The target is the IrrE N-terminal-like domain-containing protein from Clostridium.

Target sequence: MNKYEKLISEAQKQRIEVIEINLGTDKPCGKCIDNMIFINSRINIKDKYCILAEELGHYHLTVGNITNQSKIENRKQECIARRWSNRKLVRILDIIRAHEAGTRNRYELAEFIGVSESFLDECINYYKAKYGTCFTIDNYTVYFEPTLGIVKMF

Starting minibinder sequence: MSPREFFDRILREHKPRIKEATFQFKVKGPGYTLNAYYDEKSNSLKAYVKYAGSDEEELIAEEKNYRQ

Predicted structure:
């Protein structure tokens, strides 16, 4: 079962129905209406994975009351949902796990995690905005500036 | 900043605790990856650069007598 299918299974356990349908464009897009998530069937699996996570972010914002929805502009809601997808699909520990598995460049890292390089770059920018230059956990320091780096200490 | 200058900065920040390090400079000009490894036989931290399009790493620094 690939990561996309596992994420669909997670959604189904929450009573969320995921529907792949031709949305008339080649662009990565989806829609969340009530407990239904529509994913553009014309896009590749990595893009479907990222879009499903973003639509799950919208679901949780709407149903889970992540923020006060009556006071949030649509642009802010999209930003919050996108940031939710960033931290959902690429955790700091996932970056560390990829390094321990032997990945040594941006392409290998993105392939290991199962996201596009552009999505990974967005996640790095999210963590840079959140934590600044670096973040330390256990014997690892993960750098977000000037570039993605991992320092493993004794 | 050159790869050597960057390595010296990281070394100052974490010396003598670095066991491994990888930095993935995506692009400005030819991209490169900076990798550093502790080599137990020589008791040194060795830093390498691999430029985009190259199959080989270039040794750029060696910090000898690194651990007690």
């Amino acid at each position: 079962m690939n990561k996309y299918e596992k994420l669909i299974s997670e959604a189904q356990k929450q009573r969320i129905e995921v529907i792949e349908i031709n949305l008339g464009t080649d662009k990565p897009c989806g829609k969340c209406i009530d407990n239904m998530i529509f994913i553009n069937s014309r896009i590749n699996i990595k893009d479907k994975y990222c879009i499903l996570a973003e639509e799950l972010g919208h679901y949780h914002l709407t149903v889970g009351n992540i923020t006060n929805q009556s006071k949030i502009e649509n642009r802010k809601q999209e930003c919050i949902a996108r940031r939710w997808s960033n931290r959902k699909l690429v955790r700091i520990l996932d970056i560390i796990r990829a390094h321990e598995a032997g990945t040594r460049n941006r392409y290998e890292l993105a392939e290991f995690i199962g996201v596009s390089e552009s999505f990974l770059d967005e996640c790095i920018n999210y963590y840079k905005a959140k934590y600044g230059t670096c973040f330390t956990i256990d014997n690892y320091t993960v750098y977000f500036e000037p570039t993605l780096g991992i320092v493993k200490m004794f | 900043m050159s790869p050597r200058e960057f390595f010296d900065r990281i070394l100052r920040e974490h010396k003598p605790r670095i066991k491994e390090a990888t930095f993935q400079f995506k692009v400005k000009g030819p991209g490169y990856t900076l990798n550093a490894y502790y080599d137990e036989k020589s008791n040194s931290l060795k830093a390498y650069v691999k430029y985009a399009g190259s199959d080989e790493e270039e040794l750029i620094a060696e910090e000898k007598n690194y651990r007690q």

Nothing here is measured in a lab: every structure and every outcome is a computed prediction.

Does the binder substitution pair A21→L/Q24→F damage binding to the target?

Prediction: It doesn't; binding improves. Both sit in the binder's first strand. L21 rests against target V151, as alanine did. F24 gives up glutamine's hydrogen bonds to target R106 but keeps the backbone bonds to T147 and L148, and adds packing against R106, L109 and L148. Those leucines plausibly suit a nonpolar ring, though neither substitution is tested alone. Binder H14 loses some packing. This becomes the working design.

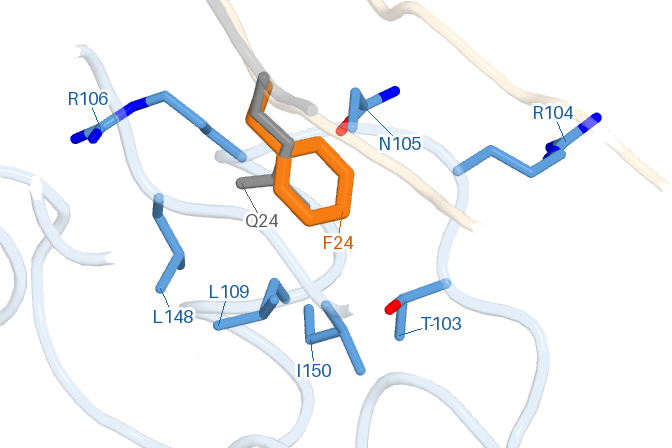
Q24→F near target N105, R106, L109 and L148, with the old side chain gray, the new one orange and target residues blue. In every panel, a dashed line is a polar contact in that particular model; the discussion ignores those that don't recur across predictions.

Is binding better after I10→V/L21→S/R67→Q, or not?

Prediction: Not. It's far worse, with no reliable binding arrangement. Helix residue I10 lay against target Y143, L21 against V151, and loop residue R67 against F154. Small, polar serine may cover V151 poorly, but any of the three could contribute.

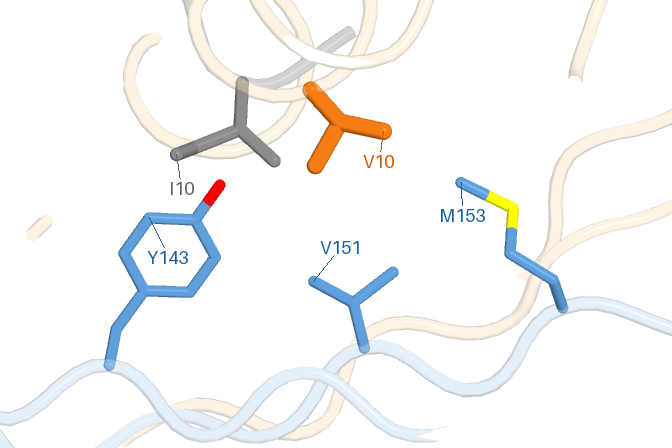
I10→V beside target Y143, V151 and M153.

Is E20→D/F24→S harmful or helpful to the complex?

Prediction: Very harmful; the binder's placement becomes uncertain. Strand residue E20 hydrogen-bonded to target H99 and leaned on K152. Aspartate may not reach as far, and serine cannot replace the ring against target L109 and L148.

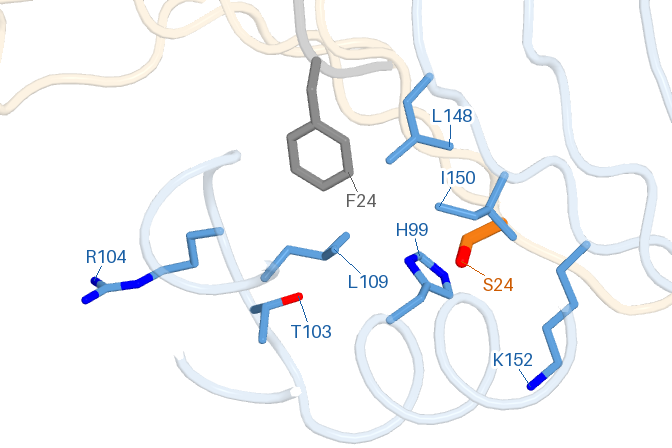
F24→S, overlaid on the earlier pose, near target R104, L109 and L148.

What does F24→M/F25→I do to affinity for the target?

Prediction: Leaves it about the same. Methionine, also large and nonpolar, keeps all of F24's contacts. Next along the strand, I25 retains target T147 but loses P146, while binder H14 regains some packing. The working design keeps both phenylalanines.

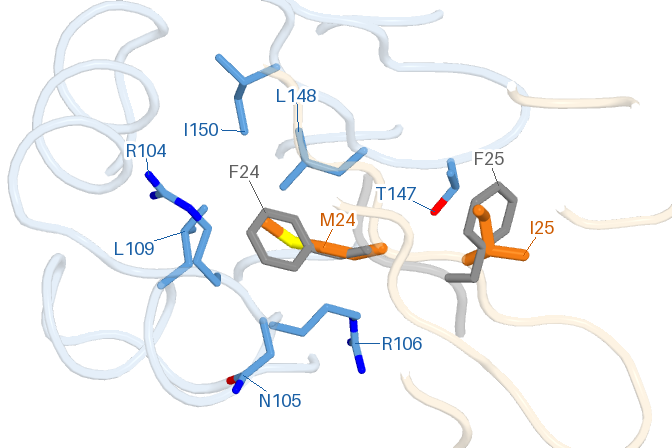
F24→M/F25→I near target R106, L109, T147 and L148.

With P16→N/F24→Q, is binding tightened or loosened?

Prediction: Greatly loosened, by the look of it, and no dependable pose emerges. Loop residue P16 only grazed target F154, but its rigidity may help shape the binder. Glutamine removes the ring from target L109 and L148, yet the starting design docked with Q24, so that alone is an incomplete explanation.

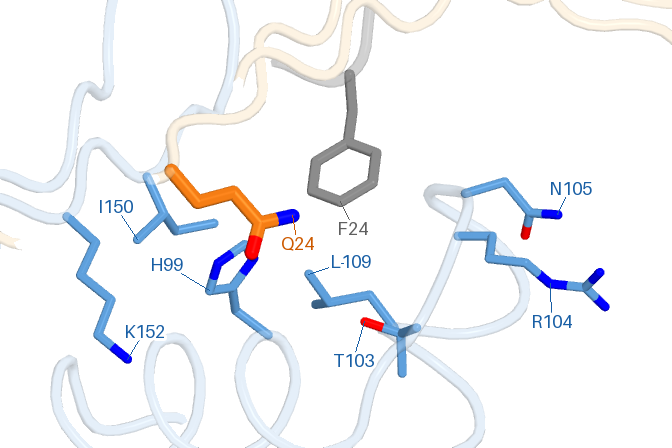
F24→Q, overlaid on the earlier pose, near target R104, N105 and L109.

Does the I18→M/T22→F/F23→T variant weaken or strengthen association with the target?

Prediction: Weakens it sharply, leaving the pose unresolved. Loop residue I18 contacted target V151, and T22 paired with I150 through the backbone. F23 spanned target Y143, T147, G149 and V151, a surface threonine is probably too small to cover.

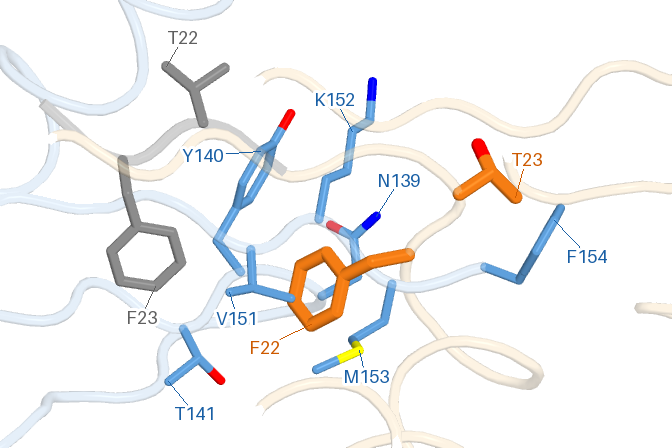
T22→F/F23→T, overlaid on the earlier pose, near target V151, K152 and M153.

Does E13→N/F25→M damage binding?

Prediction: It does; binding suffers badly, with no trustworthy complex. Helix residue E13 just brushed target Y143, while F25 lay against P146 and T147. Isoleucine was tolerated at 25 alongside M24, so ring loss alone does not explain this.

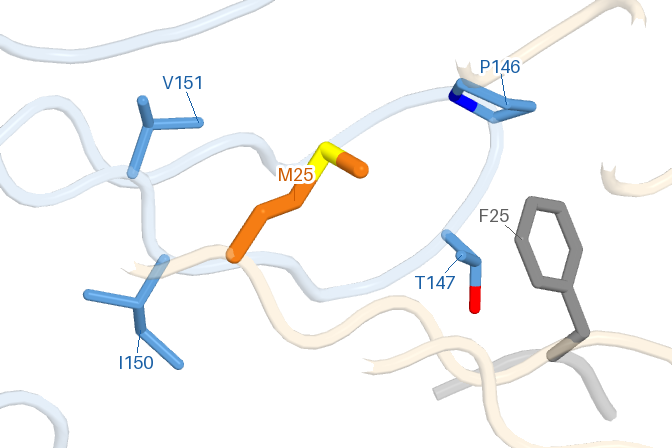
F25→M, overlaid on the earlier pose, near target P146 and T147.

Is binding better after K19→R/F24→R, or not?

Prediction: Not. It's worse. In the strand, R19 keeps its backbone bond to target K152 and its contact with F154, and adds M153. R24 gains hydrogen bonds to target T103 but stops packing against L148. A positive charge beside target R106 and the leucines may cost more than those bonds return.

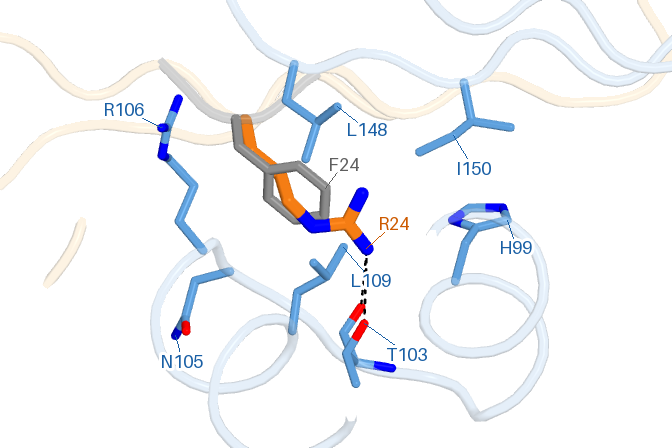
F24→R near target T103, R106, L109 and L148.

Is K19→L/F24→G harmful or helpful to the complex?

Prediction: Very harmful; the binder finds no convincing position. Leucine removes a like charge near target K152, which might seem useful. Glycine, however, leaves no side chain for target L109 and L148 and may make the strand too flexible.

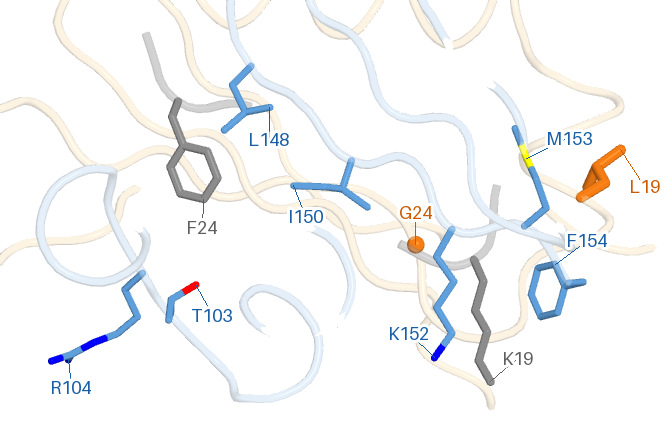
K19→L/F24→G, overlaid on the earlier pose, near target L148, K152 and F154.

What does T22→S/K26→S do to affinity?

Prediction: Reduces it greatly, and the docking becomes doubtful. T22 made a backbone bond to target I150, and K26 lay against R106 despite their like charges. Serine favors strands less than threonine does, which may unsettle the backbone pairing.

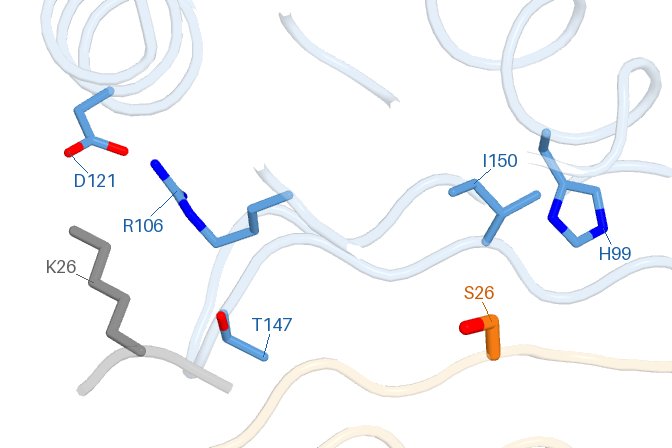
K26→S, overlaid on the earlier pose, near target R106 and D121.

With R17→N/F23→R, is binding tightened or loosened?

Prediction: Much loosened, it seems, with no credible pose. Loop residue R17 rested on target M153 and bonded to F154 through the backbone. Asparagine offers less packing surface there, while arginine at 23 brings charge to a largely nonpolar patch around target Y143 and V151.

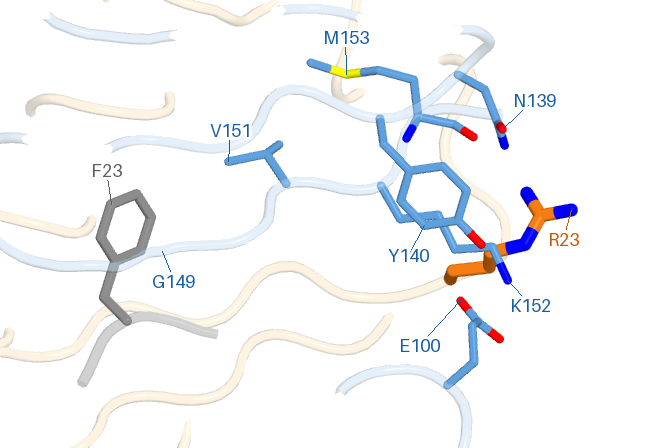
F23→R, overlaid on the earlier pose, near target G149, V151 and M153.

Does the S2→T/S42→T/E63→Q variant weaken or strengthen the association?

Prediction: Strengthens it. Positions 2 and 42 are in loops and 63 is in the fourth strand. None touches the target consistently before or after, so contacts do not explain the gain. All three substitutions enter the working design.

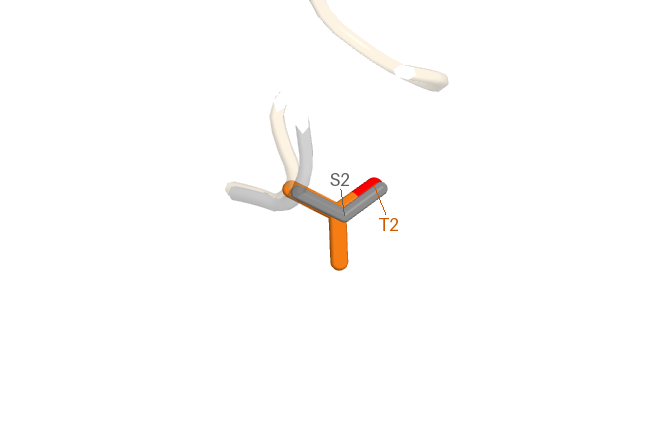
S2→T, with no target residue close enough to draw.

Does E20→D/F24→M damage binding?

Prediction: It does, severely, and no well-defined complex remains. M24 was tolerated earlier in a different combination, so suspicion falls on D20. Its shorter side chain may miss glutamate's contacts with target H99 and K152.

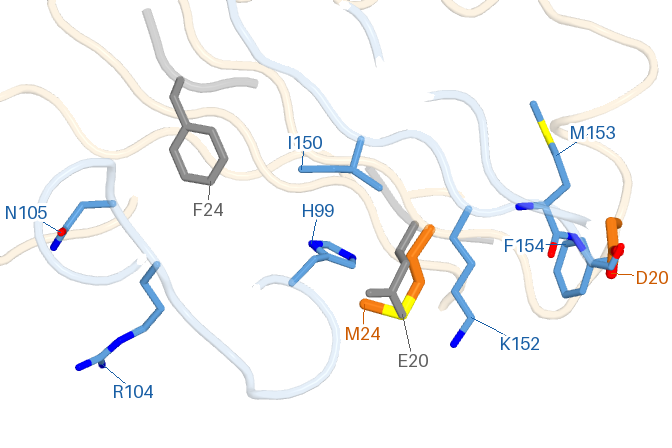
E20→D/F24→M, overlaid on the earlier pose, near target H99, R104 and K152.

Is binding better after T22→N/F24→Q, or not?

Prediction: Not. It's far worse, and the binder's position is unclear. Asparagine is a poor strand former and may disturb the pairing with target I150, while glutamine again removes the ring from L148.

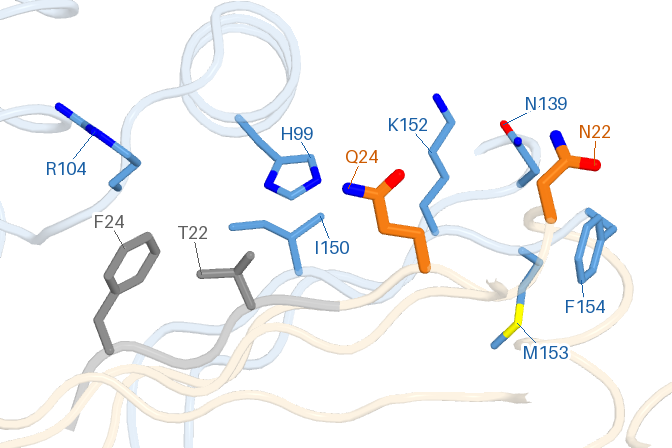
T22→N/F24→Q, overlaid on the earlier pose, near target H99, R104 and I150.

Is P30→I/A52→D harmful or helpful to the complex?

Prediction: Helpful. I30 makes no lasting target contact, loop residue D52 merely skims target N105, and binder K26 loses a salt bridge to target D121. These contacts hardly explain the gain, though replacing proline might steady the second strand. Both substitutions join the working design.

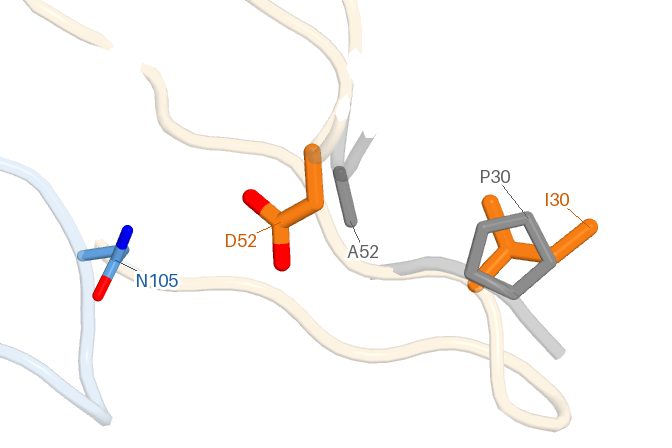
P30→I/A52→D, with target N105.

What does A36→G/A47→G/Y51→E do to affinity?

Prediction: Reduces it. These positions in the second and third strands have no persistent target contact before or after. Binder E13 gains a hydrogen bond to target Y143, and H14 gains packing, so the loss may instead come from glycines loosening the binder's own sheet.

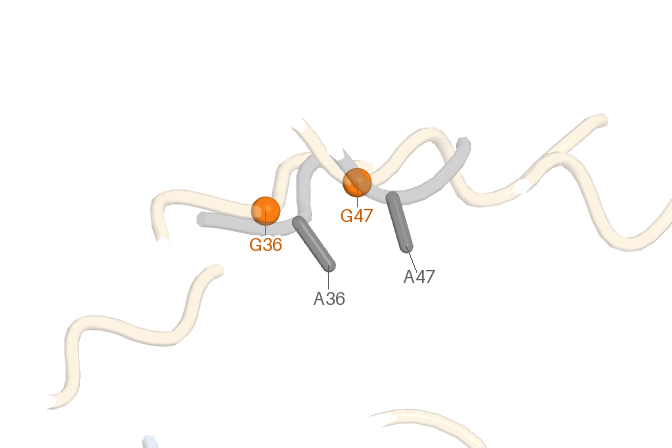
A36→G/A47→G, with no target residue close enough to draw.

With I10→V/R17→W/R67→N, is binding tightened or loosened?

Prediction: Loosened, by the look of it. W17 preserves arginine's contacts with target M153 and F154, but V10 loses Y143 and N67 scarcely reaches F154. Shorter side chains probably thin the packing, despite new contacts from binder E13 to target Y143 and T22 to H99.

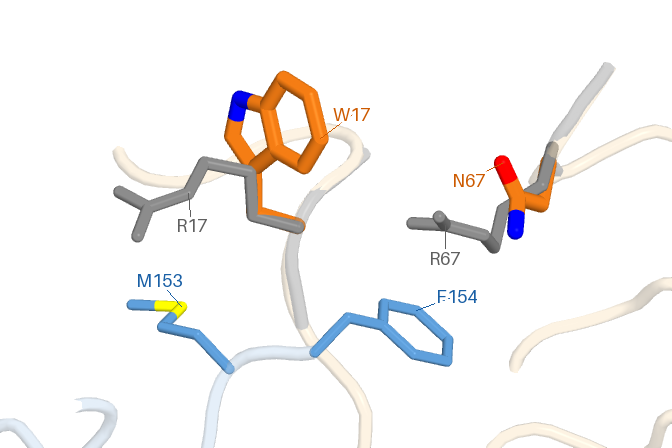
R17→W/R67→N beside target M153 and F154.

The best design overall carries S2→T/A21→L/Q24→F/P30→I/S42→T/A52→D/E63→Q. It is predicted to bind far better than the starting design, with a confidently modelled interface.

Final sequence: MTPREFFDRILREHKPRIKELTFFFKVKGIGYTLNAYYDEKTNSLKAYVKYDGSDEEELIAEQKNYRQ

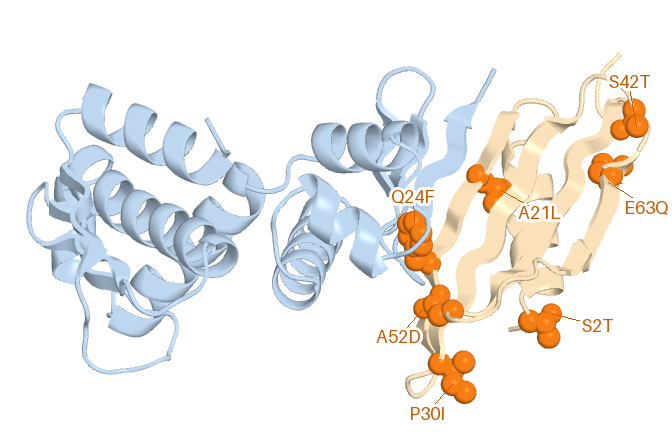
The final complex, with the target pale blue, the binder pale orange and side chains that differ from the start as orange spheres.

The predictions favor a binder that pairs its backbone with target T147 to F154, through binder positions 17, 19, 20, 22 and 24. Along that strand they favor leucine at 21 against target V151, an aromatic ring at 23 over Y143 and V151, and a large nonpolar side chain at 24 against L109 and L148. Phenylalanine at 25 covers target P146 and T147, though M24 with I25 does about as well. The best design also keeps glutamate at 20 and threonine at 22. Around the strand, binder F6 meets target P146, I10 and H14 meet Y143, I18 meets V151, and Y38 and R67 meet F154.

The predictions disfavor designs with aspartate at 20, replacements for T22 or F23, tiny or polar residues at 24, shorter side chains at 10 and 67, or added glycines in the sheet. Positions away from the interface also appear to matter. Because every design combines substitutions, these preferences for individual residues remain inferences.